Interviewer: The target is a GH25 family lysozyme from Lactiplantibacillus plantarum: MSLNGFDVASYQAGMNVGEVAGDFVLVKATEGIDYTNPEFNGHAKQTLSAGKKLGVYHFIRNDSDIKQQADYFLTVVKPYIGKAMLVLDFENTTGSTIQNQAGVGLAKQWLDYVYQQTGVRSVLYTGD

The starting binder is a nanobody, numbered sequentially along its chain: EVQLVESGGGLVQAGGSLRLSCVASGILSEDYGMAWYRQPPGNERDWVATINKLSTVYADSVKGRFTVSRDNAKNTLYLQMNSLEPEDTATYYCWDLFSDIWGQGTLVTVSS

Folding the sequences together gives this model.
Amino acid sequence: MSLNGFDVASYQAGMNVGEVAGDFVLVKATEGIDYTNPEFNGHAKQTLSAGKKLGVYHFIRNDSDIKQQADYFLTVVKPYIGKAMLVLDFENTTGSTIQNQAGVGLAKQWLDYVYQQTGVRSVLYTGD
Amino acid sequence: EVQLVESGGGLVQAGGSLRLSCVASGILSEDYGMAWYRQPPGNERDWVATINKLSTVYADSVKGRFTVSRDNAKNTLYLQMNSLEPEDTATYYCWDLFSDIWGQGTLVTVSS
Repeated sequence: MSLNGFDVASYQAGMNVGEVAGDFVLVKATEGIDYTNPEFNGHAKQTLSAGKKLGVYHFIRNDSDIKQQADYFLTVVKPYIGKAMLVLDFENTTGSTIQNQAGVGLAKQWLDYVYQQTGVRSVLYTGD
Repeated sequence: EVQLVESGGGLVQAGGSLRLSCVASGILSEDYGMAWYRQPPGNERDWVATINKLSTVYADSVKGRFTVSRDNAKNTLYLQMNSLEPEDTATYYCWDLFSDIWGQGTLVTVSS
């Protein structure tokens, strides 16, 4: 499936995602074990209220326990399980490389654990 | 059950190209995706690339030389390998991440 309309770009605070062109919106939920996007709930609710398809994503880090990252994500996105696509964002950052053999292993662990906990397969996203 | 069969390996001169195929039987999940790995003689399997419905990512050692693609109608994953080097000599495997099923591999030998 190609992403039509709105890609996994950064959202601006105060933006009304219901007014953005496109039929699918990806909203950042969490990163690592301790970051939640402050706009997450607002943008997720706006997306569903606009009748758009919703994806919610976790930005994986290689500096903390994968089970803890997944549990943190699931806690934040719990109201949307079954209503939104679950996405793992697997991208390098400044000063941290995860797109390598070890990182693929971490991504697999996260994906398997989330599937085990929810029965819902997540989608891997690697940027472009 | 998912089954994977790789083909297209062979002997090629350094600087040459090959295209590998991985034909799947059974239902694949595009969400987790599929990967190519390679096992050089006497070494462990190394990750090469991963592809799913949203994106593709490559190991640094093959970026710019290898391209992964998929033909959903034929249920086939491809690995186009260009500018081959002797260090690319390995048995190449495809892997379905969700089912954790591996193919039996296809041997690529790159002569210097």

Designer: All structures and outcomes here are computed rather than measured, with each effect resting on a model's assessment of the interface.

Interviewer: My colleague expects the binder mutation F98→I to weaken binding. Do the predictions agree?

Designer: Yes, and by a wide margin. F98 in CDR3 rests against the target's Y115 and R121, whereas the mutant has no reliable pose. Isoleucine probably cannot replace a flat ring against those side chains.

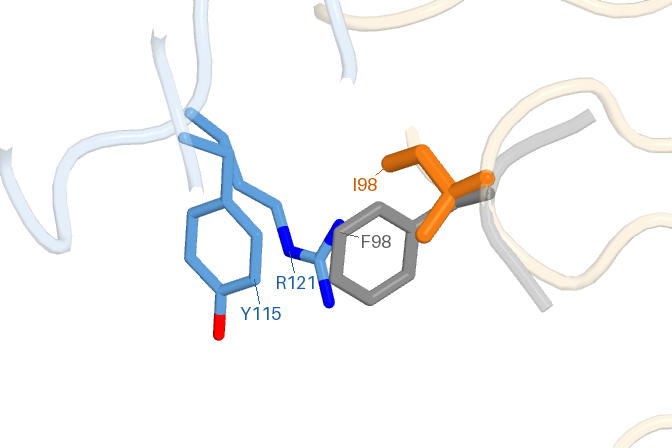
F98→I beside target Y115 and R121, with the old side chain gray, the new one orange and target residues blue. In every panel, a dashed line is a polar contact in that particular model; a bond that most other predictions lack is treated as absent in the text.

Interviewer: Is T56→Q predicted to harm or help the complex?

Designer: Harm it. T56 in CDR2 only grazes target T126, yet with glutamine the model cannot place the binder confidently. So slight a contact doesn't explain the loss.

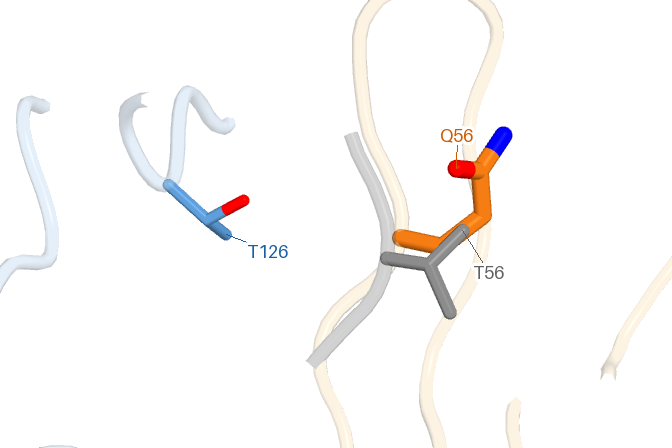
T56→Q near target T126.

Interviewer: True or false: L54→G would outperform the working design, our best so far.

Designer: False, its predicted binding is far poorer. L54 in CDR2 lies against target L3, V123 and Y125, and the mutant has no dependable pose. Glycine likely leaves that hydrophobic patch uncovered.

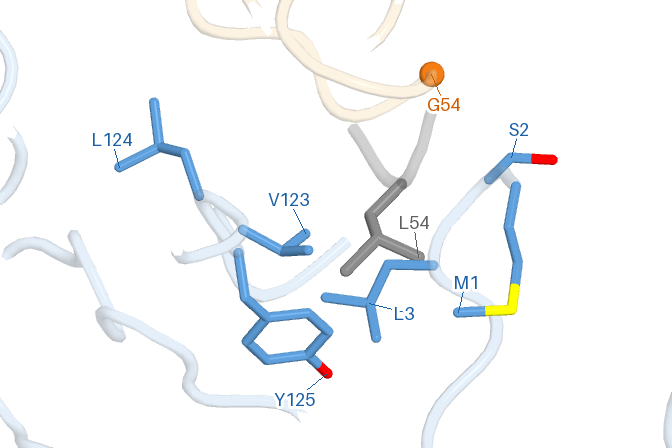
L54→G with target residues including L3, V123 and Y125.

Interviewer: Is my colleague right to expect weaker binding from D31→G + Y32→W?

Designer: Yes, much weaker in the prediction. In CDR1, D31 touches target V123 and makes a backbone-to-backbone hydrogen bond with L124. Y32 sits against target L111 and R121 and hydrogen-bonds to L111's backbone. The mutant's placement is uncertain; added flexibility or the larger ring could be responsible.

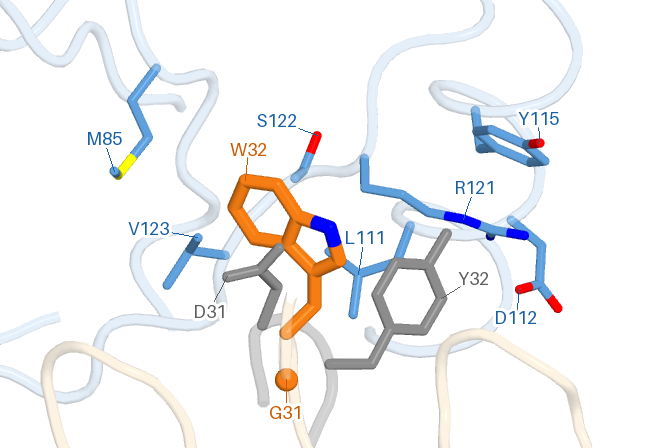
D31→G + Y32→W with target residues including L111, R121 and V123.

Interviewer: Does V57→S + W95→Q help or hurt?

Designer: It hurts predicted binding badly. V57 in CDR2 contacts target Q99 and T126, while W95 in CDR3 leans on target K108. No convincing pose remains. Both mutations trade nonpolar surface for polar groups, but their effects can't be separated.

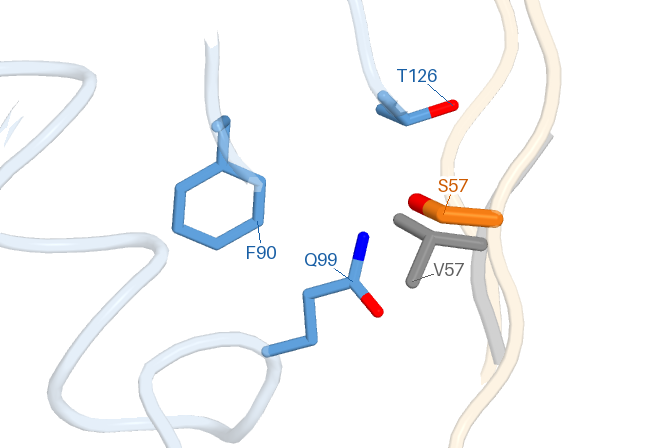
V57→S near target F90, Q99 and T126.

Interviewer: True or false: Y32→F + F98→H would beat the working design.

Designer: False, it is predicted to fall far short, with no trustworthy pose. Phenylalanine lacks the hydroxyl that Y32 offers target L111's backbone, and histidine puts a smaller, more polar ring where F98 meets target Y115 and R121. Either could matter.

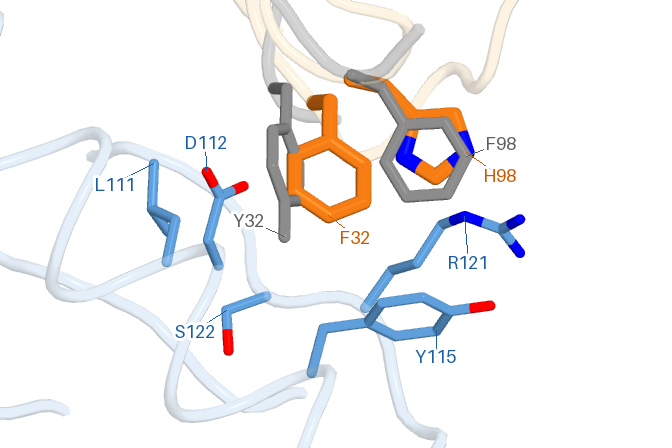
Y32→F + F98→H with target residues including L111, Y115 and R121.

Interviewer: My colleague thinks D31→R alone would bind more poorly. Your opinion?

Designer: The prediction agrees, strongly. D31 holds against target V123 and L124, but the mutant finds no clear pose. A long, positive side chain may be unwelcome so near target R121.

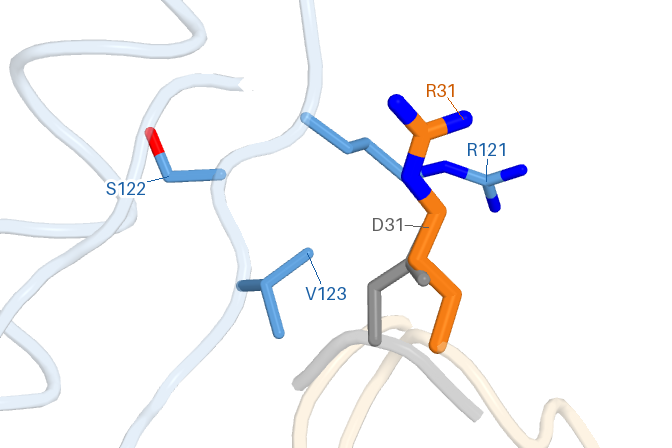
D31→R, laid onto the earlier design's pose, beside target R121, S122 and V123.

Interviewer: Is D31→Y + S55→D harmful or helpful?

Designer: Very harmful, as modelled, and the placement becomes unreliable. S55 in CDR2 hydrogen-bonds to both the side chain and backbone of target T126. Aspartate cannot donate a bond as serine's hydroxyl does, though the bulky ring at binder position 31 may also contribute.

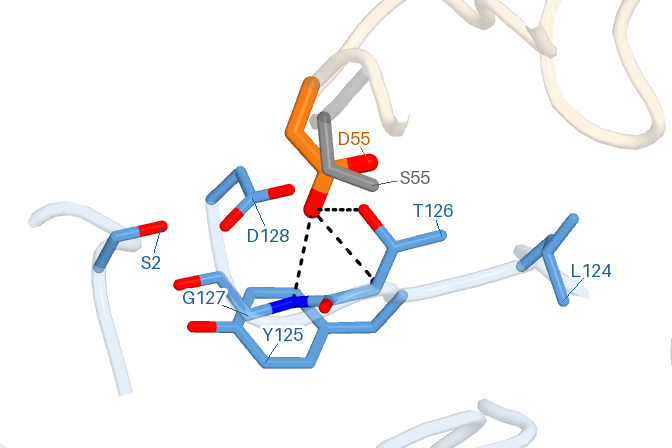
S55→D with target residues including T126, G127 and D128.

Interviewer: True or false: L54→M + W95→F would outperform the working design.

Designer: True, predicted binding is far stronger, so this becomes the working design. M54 keeps leucine's contacts with target V123 and Y125 but not L3. F95 has no consistent target contact, where tryptophan met K108. Elsewhere, binder N52 stops pressing on target L124, Y32 gains a hydrogen bond to target D112, and binder D100 forms a salt bridge with target K108. Those new bonds may explain the gain, but neither mutation can be credited alone.

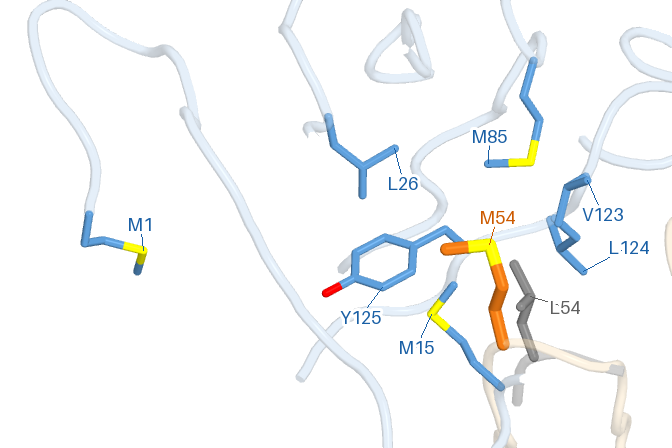
L54→M with target residues including V123, L124 and Y125.

Interviewer: My colleague expects L97→F to bind less well than this new working design. Is that so?

Designer: Yes, far less well in the model. L97 in CDR3 hydrogen-bonds to target K108 through its backbone, and the mutant has no credible pose. Phenylalanine has the same backbone atoms, so perhaps its ring doesn't fit.

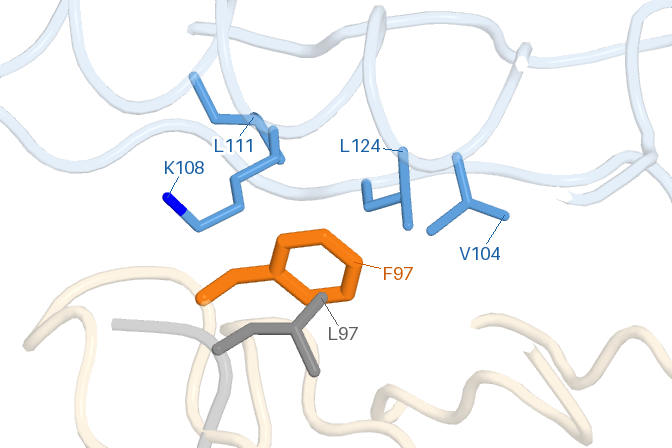
L97→F near target V104, K108, L111 and L124.

Interviewer: Would D31→V harm or help?

Designer: Predicted binding suffers greatly. D31 now touches target R121 as well as V123 and still bonds to L124's backbone, while valine leaves the pose unresolved. Losing the negative charge or branching beside the backbone might unsettle this arrangement.

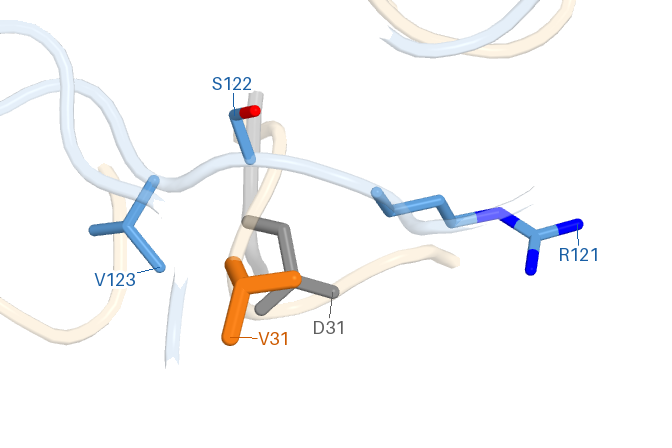
D31→V beside target R121, S122 and V123.

Interviewer: True or false: V57→D would improve on the working design.

Designer: False, it is predicted to be much worse, with no settled pose. V57 fits against target Q99 and T126, and burying a charge there probably carries a cost in lost hydration.

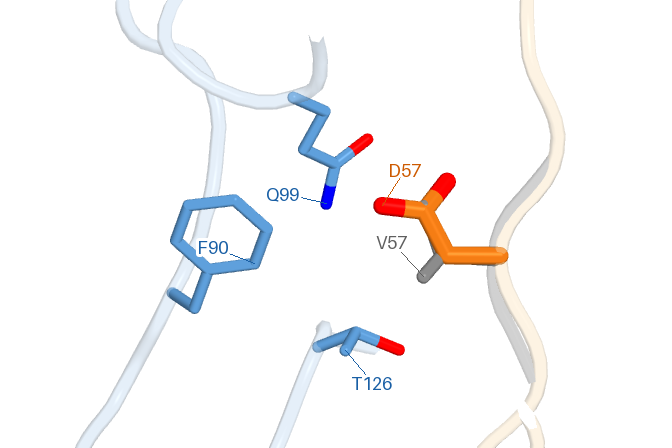
V57→D, laid onto the earlier design's pose, near target F90, Q99 and T126.

Interviewer: Is N52→G the weaker binder, as my colleague suspects?

Designer: No, it is predicted to bind more strongly, and we carry it forward. N52 in CDR2 hydrogen-bonds to target L124's backbone, whereas glycine just brushes L124 and T126. The binder shifts: its K53 pairs backbones with L124, and its S55 now bonds to T126 through its own backbone and reaches target G127's backbone. The S55 bond to T126's backbone goes, as do framework R45's bond to target Q101 and M54's contact with V123. Glycine may let the loop settle along the target strand.

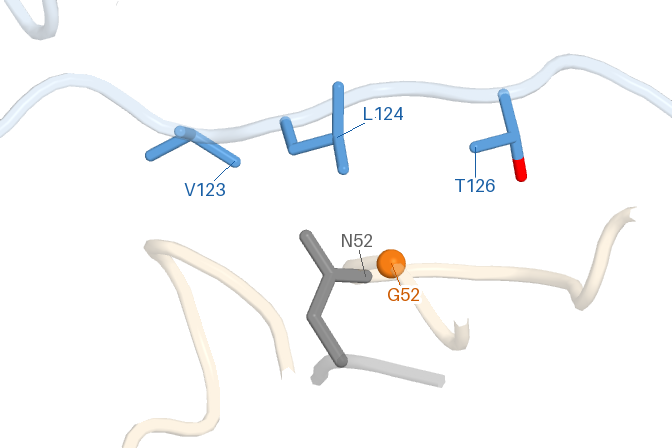
N52→G beside target V123, L124 and T126.

Interviewer: Is D31→Q + V57→P helpful or harmful?

Designer: Severely harmful in the prediction. D31 contacts target V123 and L124, and V57 contacts target Q99 and T126, but the mutant can't be placed with confidence. Glutamine drops a charge and proline constrains the backbone; either might be the cause.

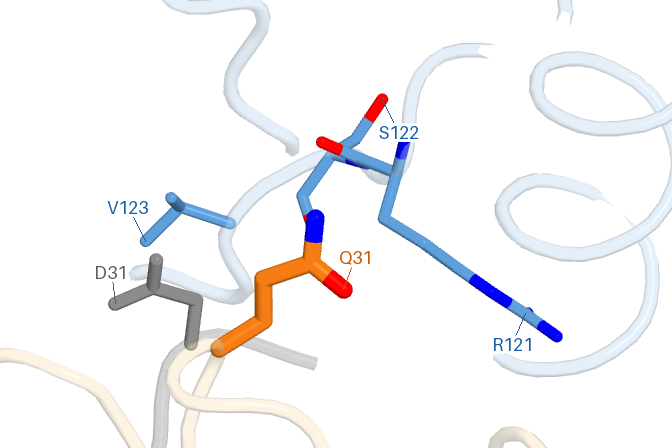
D31→Q beside target R121, S122 and V123.

Interviewer: True or false: T50→L would outdo the working design.

Designer: True, predicted binding improves, and the mutation stays. T50 in CDR2 hardly reaches target V104 and L124. Leucine nestles against both and adds target F90, apparently filling a hydrophobic space that threonine is too short and polar to use.

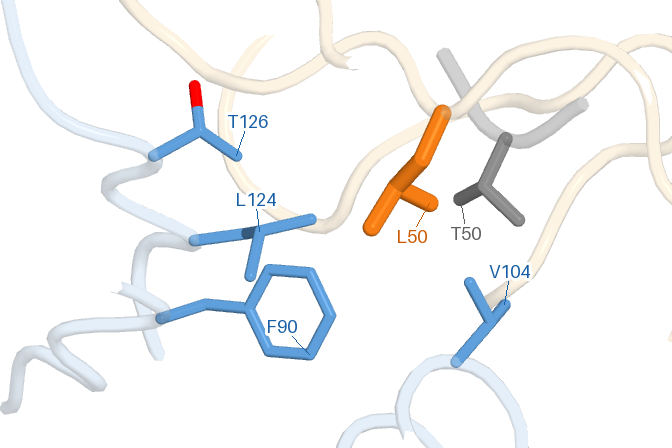
T50→L near target F90, V104, L124 and T126.

Interviewer: My colleague predicts poorer binding for Y32→F + L97→G. Do you?

Designer: Yes, the model makes it far poorer. Y32 hydrogen-bonds to target L111 and D112, and L97's backbone to target K108. Neither replacement keeps a stable contact. The pose moves, parting binder L50 from target V104 and binder F98 from target Y115. Binder D100 also leaves the like-charged target D112, evidently without compensating. Blame can't be divided between the two mutations.

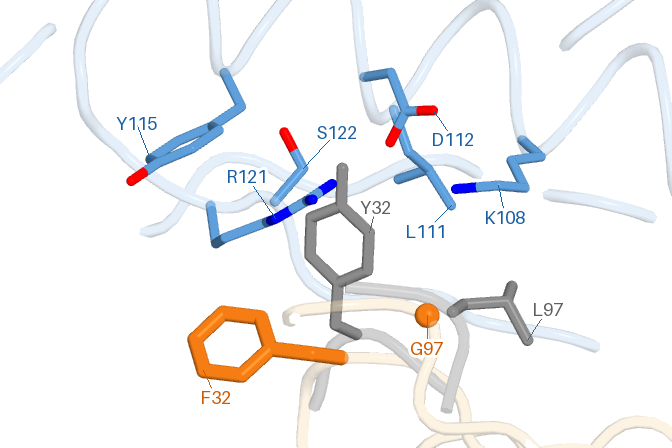
Y32→F + L97→G with target residues including K108, L111 and D112.

Interviewer: And is Y32→I by itself harmful or helpful?

Designer: Very harmful to predicted binding. Isoleucine holds none of tyrosine's contacts with target L111, D112 and R121. Binder F98 loses target Y115, despite a new backbone bond to R121, and binder K53 gains a bond to target M1's backbone. Tyrosine's ring and hydroxyl together seem to anchor this region.

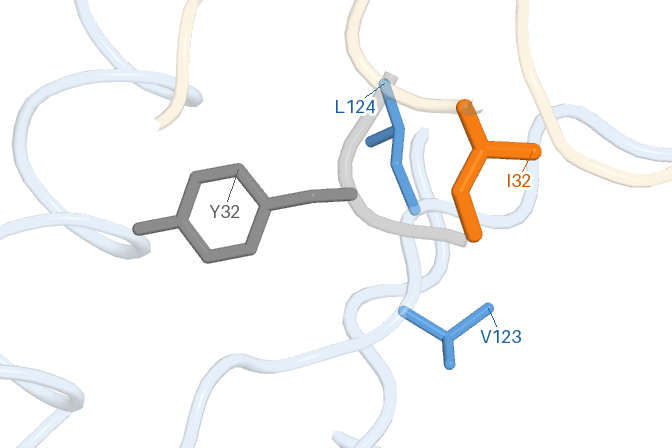
Y32→I, with the old binder laid onto the new pose, and target V123 and L124.

Interviewer: True or false: D31→Y alone would surpass the working design.

Designer: False, its predicted binding is weaker. Tyrosine still touches target V123, but the backbone bond to L124 disappears. As with the other replacements here, aspartate seems better at keeping the loop positioned against that strand.

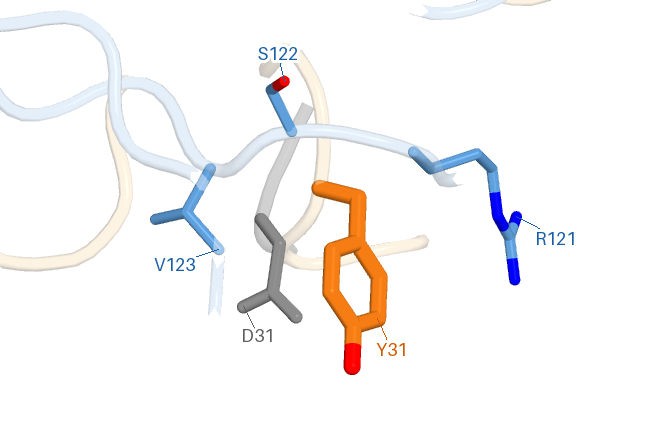
D31→Y beside target R121, S122 and V123.

Interviewer: Is my colleague right that V57→T would bind more poorly?

Designer: Yes, according to the model. Threonine keeps valine's contacts with target Q99 and T126 and adds a hydrogen bond to Q99. Binder S55 rearranges its bonding to T126 and settles against Y125 and T126, but binder L50 loses target V104 and M54 loses Y125. The lost hydrophobic packing may outweigh the new bond.

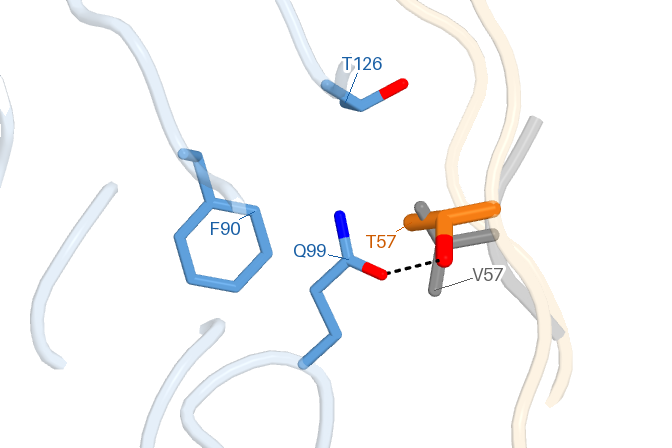
V57→T near target F90, Q99 and T126.

Interviewer: Which design comes out best overall?

Designer: The one carrying T50→L + N52→G + L54→M + W95→F. It has a confidently modelled interface and is predicted to bind far better than the starting nanobody.

Its sequence is: EVQLVESGGGLVQAGGSLRLSCVASGILSEDYGMAWYRQPPGNERDWVALIGKMSTVYADSVKGRFTVSRDNAKNTLYLQMNSLEPEDTATYYCFDLFSDIWGQGTLVTVSS

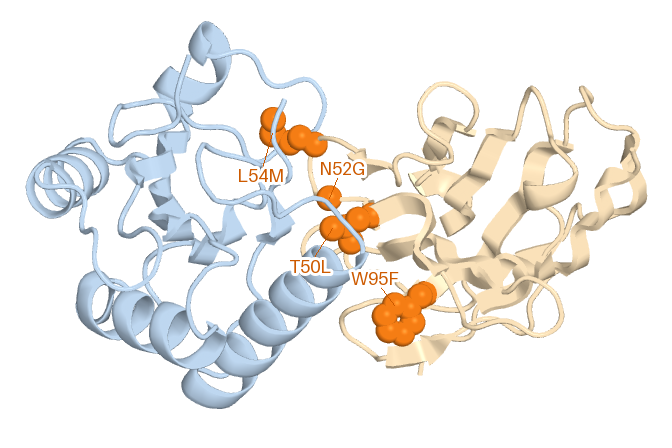
The final complex, with the target pale blue, the binder pale orange and side chains that differ from the start as orange spheres.

Interviewer: So what does this target want from a binder?

Designer: The predictions favor backbone pairing with the target strand at L124, made by binder D31 and K53, with aspartate preferred at 31 and glycine over asparagine at 52. Binder S55 extends the hydrogen bonding to target T126 and G127.

Around this, they favor nonpolar side chains: binder L50 against target F90, V104 and L124, M54 against Y125, and V57 against Q99 and T126. On the helix, binder Y32 supplies a ring and hydroxyl for target L111 and D112, and binder F98 a ring for Y115 and R121. Target K108 meets binder F95, now in contact with it, along with L97's backbone and D100's charge. Framework W47 covers target Q99 to Q101 and V104, though no mutant tests it.

The predictions argue against replacing binder D31 or Y32, stripping the side chain from 54, and putting glutamine at 56, a polar or charged group at 57, phenylalanine at 97 or isoleucine at 98.